# Side-chain replacements in a minibinder against a MerR family regulator

The target was a MerR family transcriptional regulator from Burkholderiales.

Target sequence: MLLKIGELAQRTGMTVRTLHHYDKLGLLTPSVRSEAGYRLYNRHDIARLHRIQALRRLDLSLQEIAELIQGDTADLRSVISQQILSLEEQIKQSQELRERLLELDEQLHQNDDLNMDYWLSTLEMMSLRSKYFSPEEIALWRQHKDVHSGKMEMAMQPIVAQIRAYMDAKMAPSEPQVLVQVQKWLENVHQSVPNPALLKKFADMHRDEPSIQAMSGVDNAMMDYINIAAIEIRYQIYRRYLSEDECQYFRPSFMRNMDHWTALFIDLKKFIDAGIAATDPIALKRIQDWRTMFLDAWGNRVETVQKIRQIHEKEPRLTIGGGLSQEVLDYAVTGIRFMEAQQHASAPSSVPDQVNRANKPTKPAKSIRKKSTKT

Starting binder sequence: SKMTFEELDELVDQMKDLFDRLQKLQDKMRKNGGATPSERREFRRLWRRFLEKFVEYVVNSDFLPFREILKYF

Backbone model:
């Protein structure tokens, strides 16, 4: 079956001009010419035109179609997959914009246009956003919230209100009731923050900005109260297993190393994100700092450190908080085990550094970091 | 598309200026025991400009997500 260009156009619902254009681009060239030179399209040409029409319905350019038609079916699947991913991204961006507009509409409806206190607060928050955070940092936090939104616990307001009531009643931060609420506060902060660098930046802003403190209900006096309670949570857990003499260095070591723990978690998270193995010399140097600070908390006493491993297996609260994540903890543990294995491989039973085996429960440093909501 | 931090800061400065003018006009209208038709028109004009800039800021920034993050603390 051979069709002239006018017959092909009529059968396919196309214009002769469009078919000429396809021929000129090399997209659809007639396989046959008559003796008079007329374009004649065979069954293969008609099938090719149907493929072009199908791809046009997917909003591909004629240039993109020309490239695909010269390729095989695997090339077509690749382009369709890329187009689906592009559409999925556009849908996500459009949904985010719609959500932003709906939030704005609700805020304008709930807060009358004459509510000056609302808009003053809003303007202050706009200034703080640009002063402290990049768009990339906010995007990371939003992405974290989207992944964990079904896992985030209660609103912070009831927890903060109860802690305020305890402070107003002059209750010591060490009281069991206080420790329960502070533990909840610490767990919510831990779950809501994507990485230790952003936790530190938010903590610095909160410390320095009275408007943020007023909004959260957590002033610097309450932060001091919470920090003391955070130390006491860990200390009281350890004291159930250890003597006062065994724990005597814990509080002063925690206070001394608080900023150093934060910096260490930030560095290890950066190494992880950069794809640096826990066994890399750069990572091992920082993991040695972890091990040193951990031993400092226990007076460099190997027997006490051995007991800490068993305690941490029983007490998961010791491994939560302060910007420490399971990812960072696992990374540090991997590096410590690697260093221990190297020492056993090179100097089997007489290795002087028994500290590496004592550090096998490196999860103790995680529980120390749980109190690192300090400064 | 997204705006630069400098462009967003300029929007905030413009909004602060409009807000100061709105506040002064509102205070004047209260002192006088009510608004003249001219004062009411000027207030609505300034308010509309303020809201237009707020919408522009919100659409071109991460402000609403940031505000929601603040509520966690």
């Amino acid at each position: 079956m051979l069709l002239k260009i006018g017959e092909l156009a009529q059968r396919t619902g196309m214009t002769v001009r469009t078919l000429h254009h396809y021929d000129k681009l090399g997209l659809l060239t007639p396989s046959v010419r008559s003796e008079a030179g007329y374009r004649l399209y065979n069954r293969h040409d008609i099938a090719r035109l149907h493929r072009i029409q199908a791809l046009r319905r997917l909003d591909l350019s004629l240039q993109e179609i020309a490239e695909l038609i010269q390729g095989d079916t695997a090339d077509l699947r690749s382009v369709i997959s890329q187009q689906i991913l592009s559409l999925e991204e556009q849908i996500k961006q459009s949904q985010e914009l719609r959500e932003r507009l709906l939030e704005l509409d609700e805020q304008l409806h709930q807060n009358d246009d004459l509510n000056m206190d609302y808009w003053l607060s809003t303007l202050e928050m706009m200034s703080l956003r640009s002063k402290y955070f990049s768009p990339e940092e906010i995007a990371l936090w939003r992405q974290h919230k989207d992944v964990h939104s079904g896992k985030m616990e209660m609103a912070m307001q009831p927890i903060v209100a109860q802690i305020r009531a305890y402070m107003d009643a002059k209750m010591a931060p060490s009281e069991p009731q206080v420790l329960v609420q502070v533990q909840k506060w610490l767990e919510n902060v831990h779950q809501s923050v994507p990485n230790p660098a952003l936790l530190k930046k938010f903590a610095d802003m909160h410390r320095d900005e009275p408007s943020i403190q007023a909004m959260s209900g957590v002033d610097n006096a309450m932060m001091d109260y919470i920090n003391i309670a955070a130390i006491e949570i860990r200390y009281q857990i350890y004291r159930r297993y250890l003597s006062e003499d065994e724990c005597q260095y814990f509080r002063p070591s925690f206070m001394r190393n608080m900023d150093h723990w934060t910096a260490l978690f930030i560095d290890l998270k950066k190494f992880i994100d950069a794809g640096i193995a826990a066994t890399d010399p750069i990572a091992l140097k920082r993991i040695q700092d972890w091990r040193t600070m951990f031993l400092d908390a226990w007076g460099n006493r190997v027997e006490t450190v051995q007991k800490i491993r068993q305690i941490h297996e029983k007490e998961p609260r010791l491994t939560i908080g302060g910007g420490l994540s399971q990812e960072v903890l696992d990374y540090a543990v991997t590096g410590i085990r690697f260093m221990e294995a190297q020492q056993h491989a090179s100097a089997p039973s007489s290795v002087p550094d028994q500290v590496n085996r004592a550090n096998k429960p490196t999860k103790p440093a995680k529980s120390i970091r749980k109190k690192s909501t300090k400064t | 598309s997204k705006m630069t931090f400098e462009e967003l800061d300029e929007l905030v400065d413009q909004m602060k200026d409009l807000f100061d003018r709105l506040q002064k006009l509102q205070d004047k209208m209260r002192k006088n025991g009510g608004a003249t038709p001219s004062e009411r028109r000027e207030f609505r004009r300034l308010w509309r400009r303020f809201l237009e800039k707020f919408v522009e800021y919100v659409v071109n920034s991460d402000f609403l997500p940031f505000r929601e993050i603040l509520k966690y603390f």

All structures and binding outcomes described here were computed predictions, and none was measured.

## Round 1: Val55 to Ile, Phe63 to Met

Once Val55 to Ile and Phe63 to Met were introduced, the binder was predicted to bind more loosely than the starting design, which remained the reference for further replacements. In binder helix 3, Phe63 had rested against target Thr122, Met125 and Met126, whereas methionine only grazed Met125 and Arg129. Losing the ring's broad surface probably outweighed the new contact between Ile55 and target Leu101.

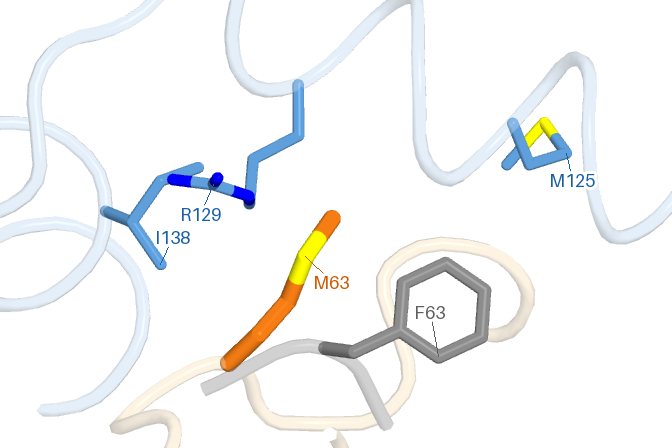
Phe63 to Met near target Met125, Arg129 and Ile138, with the old binder overlaid on the new pose, the old side chain gray, the new orange and target residues blue. Only one of the repeated predictions is pictured each time, with dashes for its possible hydrogen bonds; a bond that most other predictions lack is treated as absent in the text.

## Round 2: Ile69 to Phe, Leu70 to Val

Should the binder carry Ile69 to Phe and Leu70 to Val, its affinity was expected to rise, and this variant became the reference. Ile69 had contacted target Trp141, while phenylalanine also reached Phe133, Ile138, Leu198 and Phe202. Val70 kept target Met125 and Ile212 but gave up Phe202 and Met215. Fuller coverage of this hydrophobic patch by the ring may explain the gain.

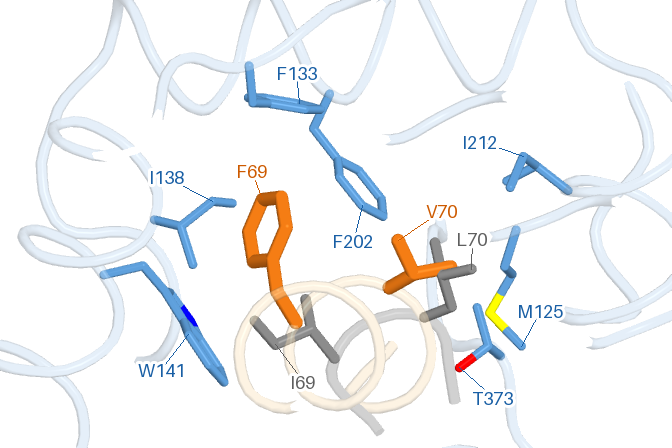
Ile69 to Phe and Leu70 to Val among target Met125, Phe133, Ile138, Trp141, Phe202 and Ile212.

## Round 3: Phe66 to Lys, Phe69 to Leu

Under Phe66 to Lys and Phe69 to Leu, predicted affinity moved sharply downward, and the reference stood. Phe66 had lain against target Leu128, Arg129 and Ile138, but lysine found no stable partner. The binder shifted, and Leu69 met only target Met125. A positive charge plausibly fitted poorly beside hydrophobic residues and an arginine.

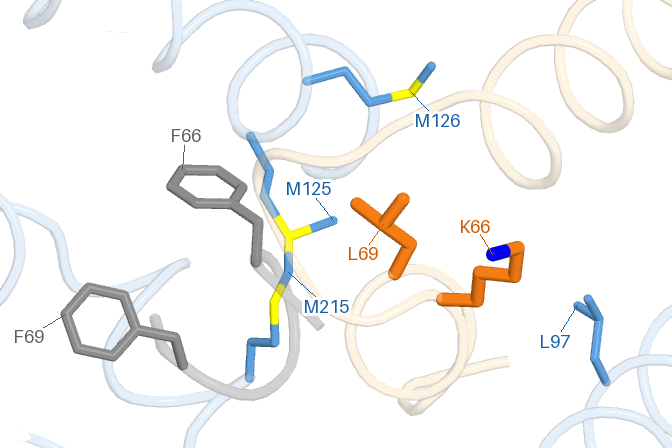
Phe66 to Lys and Phe69 to Leu with target Leu97, Met125, Met126 and Met215, the old binder overlaid on the new pose.

## Round 4: Val12 to Leu, Phe50 to Tyr, Phe54 to Leu, Tyr72 to His

Once Val12 to Leu, Phe50 to Tyr, Phe54 to Leu and Tyr72 to His were made, modelled binding loosened, and the set was dropped. Leu12 added target Ser127, and Leu54 retained target Trp119 and Met126. Position 50, however, largely withdrew from target Trp119 and Leu123, perhaps because a hydroxyl suited that nonpolar surface poorly. His72 gained a hydrogen bond to target Ser192 but lost the Lys145 contact and a hydrogen bond to the Met152 backbone.

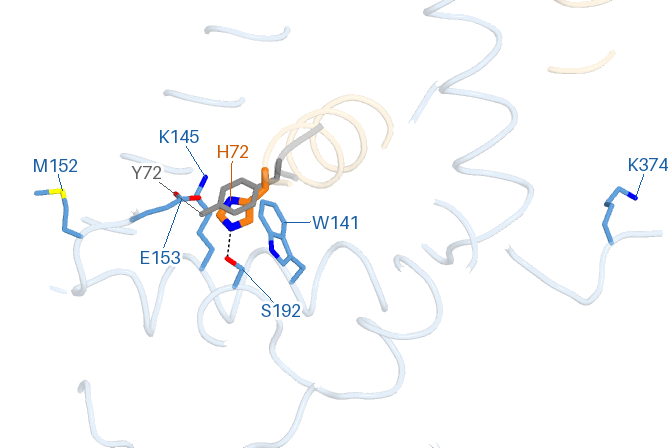
Tyr72 to His beside target Trp141, Lys145, Met152 and Ser192.

## Round 5: Phe54 to Tyr, Phe69 to Leu

Should the binder carry Phe54 to Tyr and Phe69 to Leu, its affinity was predicted to fall, so the reference was retained. Tyr54 preserved the contacts with target Trp119 and Met126. In a shifted pose, Leu69 held target Trp141 and Phe202 but no longer reached Phe133, Ile138 or Leu198, a possible source of the loss in this background.

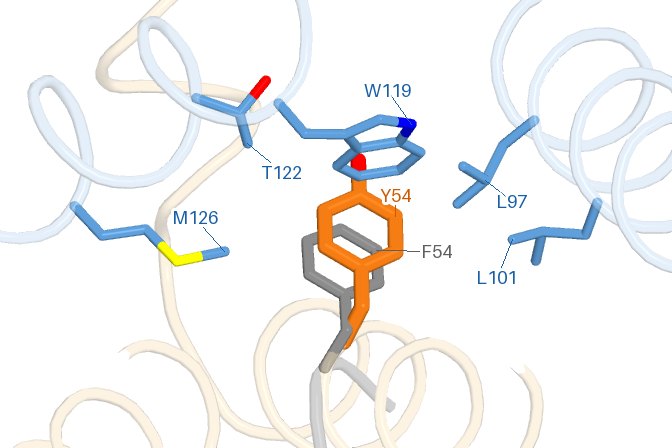
Phe54 to Tyr among target Leu97, Leu101, Trp119, Thr122 and Met126.

## Round 6: Trp47 to Tyr, Phe50 to Val

Under Trp47 to Tyr and Phe50 to Val, computed affinity dropped steeply, and neither was kept. Both helix 2 positions still touched target Trp119, and Tyr47 added target Leu108, but Val50 lost target Leu123 and the binder moved. Shrinking two neighbouring aromatic side chains may have left this surface less snugly covered.

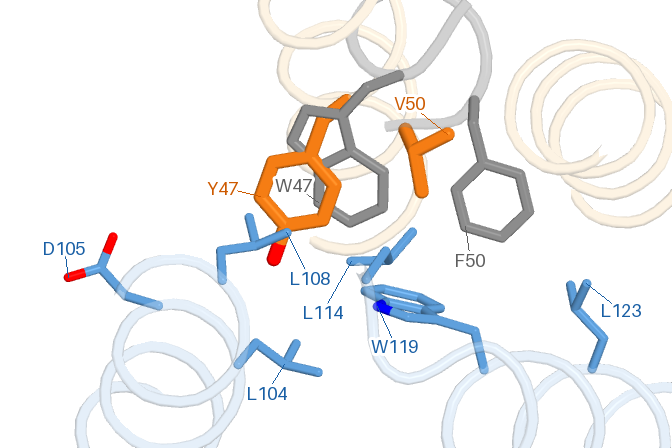
Trp47 to Tyr and Phe50 to Val near target Leu108, Leu114, Trp119 and Leu123.

## Round 7: Phe19 to Leu, Arg67 to Asp

Once Phe19 to Leu and Arg67 to Asp were in place, the binder was predicted to bind far more loosely, leaving the reference unchanged. In helix 1, Leu19 retained target Met116, Trp119, Leu120 and Leu123. Arg67 had hydrogen-bonded to target Tyr118 and leaned on Met125, whereas aspartate met Met215 in an altered pose. Either the charge reversal or the smaller side chain at 19 could have been responsible.

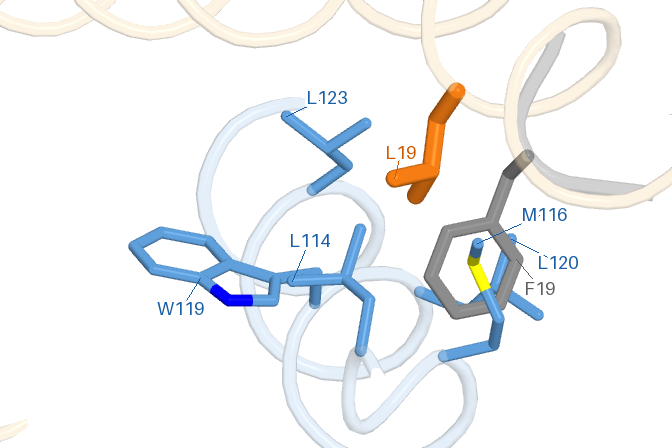
Phe19 to Leu facing target Met116, Trp119, Leu120 and Leu123.

## Round 8: Phe5 to Ala, Arg44 to His, Phe66 to Leu, Phe69 to Arg

Should the binder carry Phe5 to Ala, Arg44 to His, Phe66 to Leu and Phe69 to Arg, its affinity was expected to fall greatly, and the variant was discarded. The pose changed, and Ala5 lost target Arg129, Ser130 and Pro135. His44 gained a hydrogen bond to target Asp112, and Leu66 remained well surrounded. Arg69 lay along target Trp141 and Lys145, away from the other hydrophobic residues, suggesting that the patch disfavoured a charge.

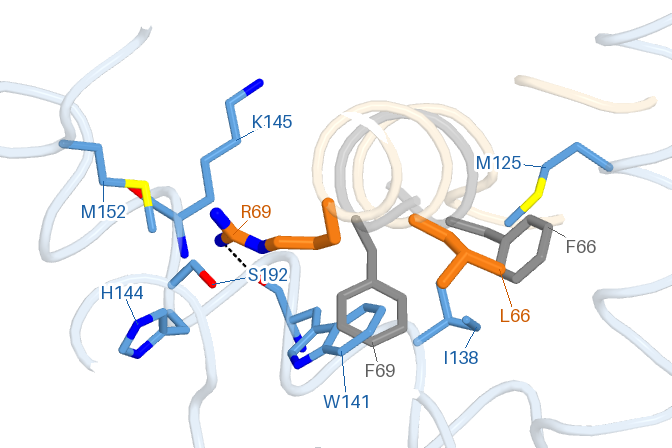
Phe66 to Leu and Phe69 to Arg near target Met125, Ile138, Trp141 and Lys145.

## Round 9: Phe63 to Lys, Glu68 to Asp

Under Phe63 to Lys and Glu68 to Asp, modelled affinity moved far downward, and the reference held. As the binder shifted, Lys63 left target Thr122, Met125 and Met126. The shorter Asp68 lost glutamate's salt bridges to target Arg142 and Lys145. Both nonpolar burial and charge pairing therefore appeared to suffer.

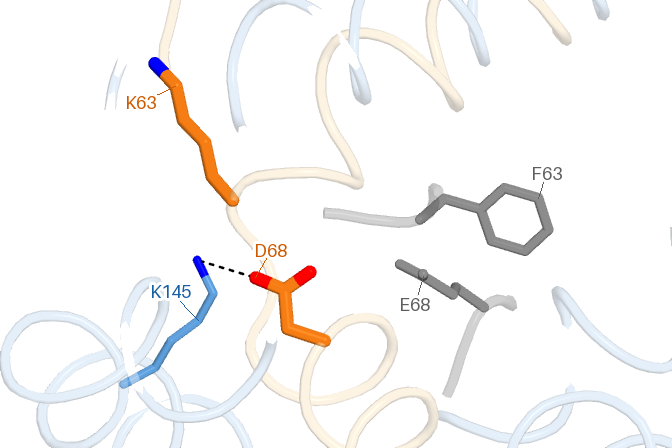
Phe63 to Lys and Glu68 to Asp with target Lys145, the old binder overlaid on the new pose.

## Round 10: Val12 to Leu, Phe43 to Tyr, Pro65 to Phe, Tyr72 to Asn

Once Val12 to Leu, Phe43 to Tyr, Pro65 to Phe and Tyr72 to Asn were introduced, predicted binding tightened, giving a new reference with a shifted pose. Leu12 again added target Ser127. Phe43 had only brushed target Leu114, while tyrosine hydrogen-bonded to its backbone and contacted Leu108 and Asp112. Phe65 extended beyond target Arg142 to Trp141 and Lys145, both of which Asn72 relinquished. These gains may together have offset that retreat and the loss of Asp62's salt bridge to target Arg129.

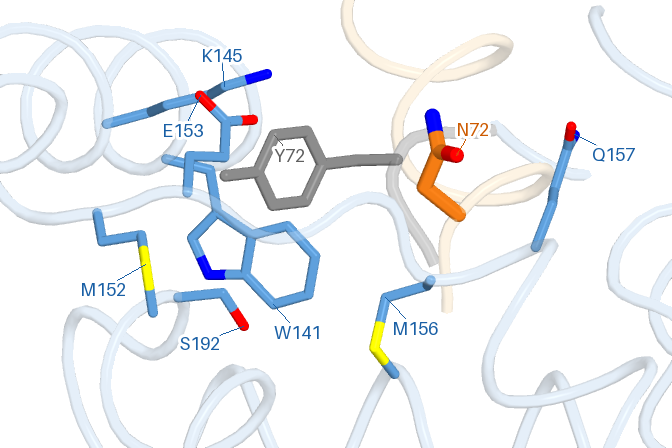
Tyr72 to Asn near target Trp141, Lys145, Met152, Met156 and Gln157.

## Round 11: Leu12 to Ile, Gln26 to Phe, Phe63 to Thr, Asn72 to Gln

Should the binder carry Leu12 to Ile, Gln26 to Phe, Phe63 to Thr and Asn72 to Gln, its affinity was predicted to fall sharply, so none was retained. The variant could not be placed reliably, leaving its contacts unknown. In the reference, Gln26 had hydrogen-bonded to target Asp113 and the Leu114 backbone, and Phe63 had covered target Thr122, Met125 and Met126. Their replacements seemed unlikely to fill those roles.

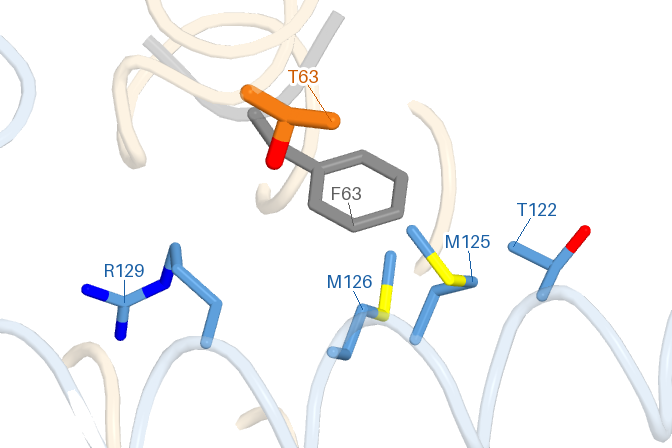
Phe63 to Thr beside target Thr122, Met125, Met126 and Arg129, the variant overlaid on the earlier design's pose.

## Round 12: Ala35 to Met, Phe66 to Lys

Under Ala35 to Met and Phe66 to Lys, computed affinity moved steeply downward, and the reference stayed. Loop position 35 lost only a marginal contact with target Asp112. Phe66 had nestled among target Met125, Arg129, Phe133, Ile138 and Met205, whereas lysine made no lasting contact and the binder moved. As in round 3, this suggested a need for a hydrophobic residue at 66.

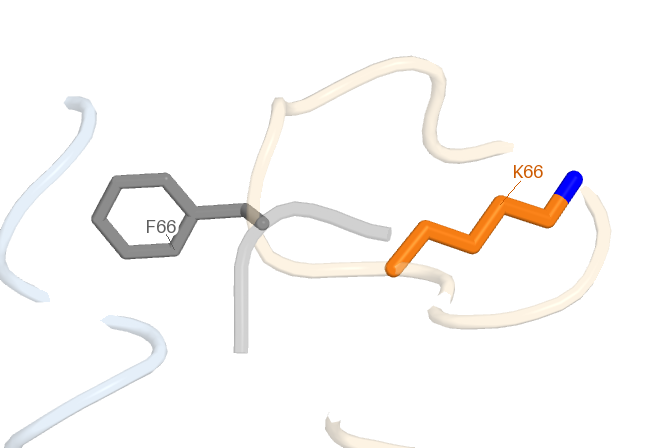
Phe66 to Lys, with the old binder overlaid on the new pose and no target residue near enough to draw.

## Round 13: Phe54 to Tyr, Phe69 to Leu

Once Phe54 to Tyr and Phe69 to Leu were made in the current reference, the binder was predicted to bind more tightly, and both were carried forward. Tyr54 retained target Leu97, Trp119, Thr122 and Met126, while Leu69 kept target Trp141 and Phe202 and lost Ser192. These contacts did not explain the gain, but hinted at why round 5 differed. Phe69 had by now already left target Phe133 and Ile138, both touched by binder Phe66, so leucine may have had less to lose.

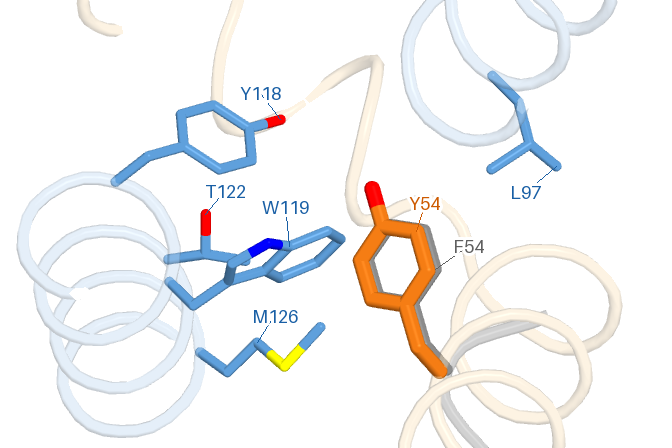
Phe54 to Tyr among target Leu97, Tyr118, Trp119, Thr122 and Met126.

## Round 14: Met15 to Val, Arg40 to Thr, Phe65 to Ile, Phe73 to Met

Should the binder carry Met15 to Val, Arg40 to Thr, Phe65 to Ile and Phe73 to Met, its affinity was expected to fall substantially, and the set was rejected. Val15 lost target Met126 and scarcely reached Leu123, while Thr40 lost a hydrogen bond to target Asn111. Ile65 gave up target Trp141 and Lys145, and Met73 gave up target Trp185. The cost may have been cumulative.

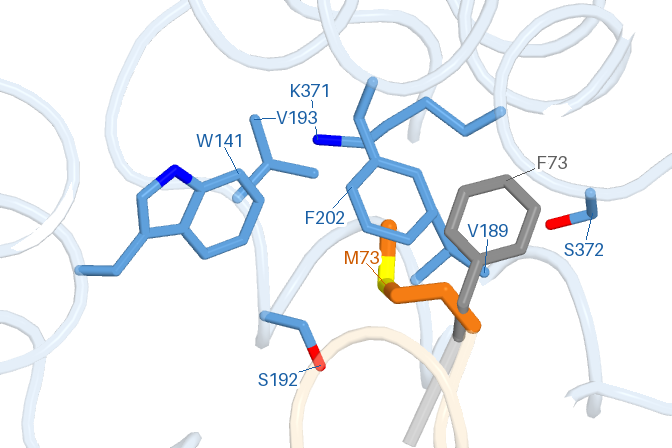
Phe73 to Met near target Trp141, Val189, Val193 and Phe202.

## Round 15: Phe66 to Tyr, Phe73 to Gln

Under Phe66 to Tyr and Phe73 to Gln, predicted affinity declined greatly, and the reference was kept. Tyr66 had the same neighbours as phenylalanine but brought a hydroxyl into largely nonpolar surroundings. Gln73 retained target Phe202 but lost both packing and a backbone hydrogen bond with Trp185. Added polarity at either site could account for the decline.

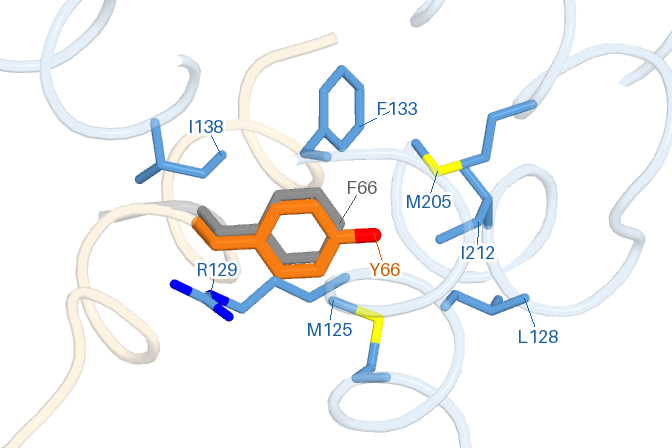
Phe66 to Tyr among target Met125, Arg129, Phe133, Ile138 and Met205.

## Round 16: Phe5 to Gln, Arg40 to His

Once Phe5 to Gln and Arg40 to His were introduced, the binder was predicted to bind about as before, and the reference did not change. Gln5 stayed against target Pro135 and formed hydrogen bonds to Arg129 and Ser130, while His40 lost the bond to target Asn111. The effects may have cancelled, or both may have been small.

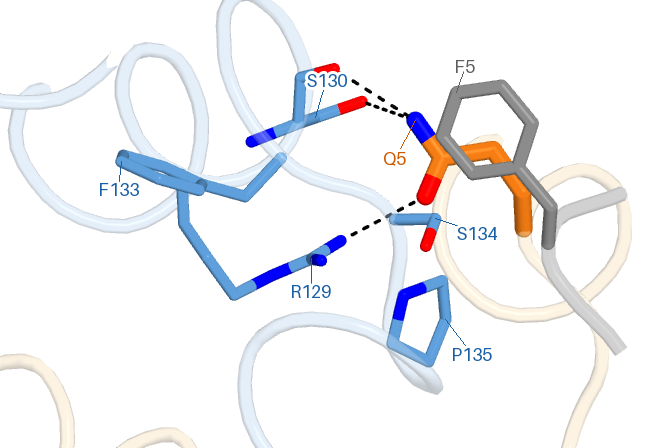
Phe5 to Gln beside target Arg129, Ser130 and Pro135.

## The resulting design and the target's preferences

The best design came from round 13 and was predicted to bind far better than the start. It carried Val12 to Leu, Phe43 to Tyr, Phe54 to Tyr, Pro65 to Phe, Ile69 to Leu (by way of Phe), Leu70 to Val and Tyr72 to Asn.

Final binder sequence: SKMTFEELDELLDQMKDLFDRLQKLQDKMRKNGGATPSERREYRRLWRRFLEKYVEYVVNSDFLFFRELVKNF

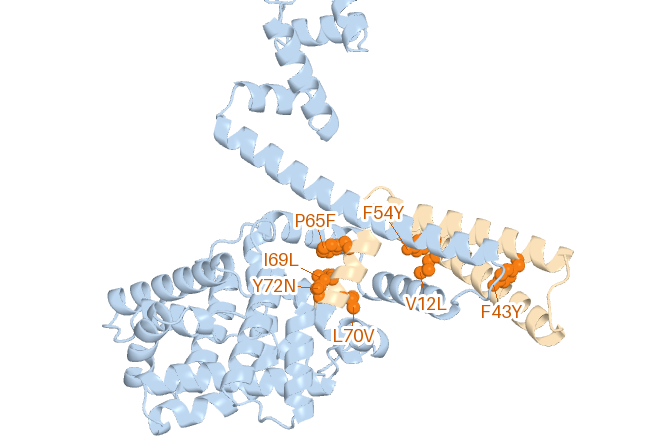
The final complex, with the target pale blue, the binder pale orange and side chains differing from the start as orange spheres.

Because every round combined replacements, preferences at single positions remained inferences. The predictions favoured broad hydrophobic coverage of two regions. Around target Trp119, Leu123 and Met126, this came from the binder's aromatic Phe19, Trp47, Phe50 and Tyr54, supported by Leu12 and Met15. From target Met125 across to Trp141, Trp185 and Phe202, it came from phenylalanines at binder positions 63, 65, 66 and 73, beside Val70 and a hydrophobic residue at 69 whose preferred size seemed to depend on its neighbours. Polar side chains were tolerated at binder positions 5 and 72.

The predictions argued against positive charges at binder positions 63, 66 and 69, removal of the ring at 63, and added polarity at 50, 66 or 73. They also disfavoured variants that shrank the aromatics at 19, 47 and 50 or reversed the charge at 67.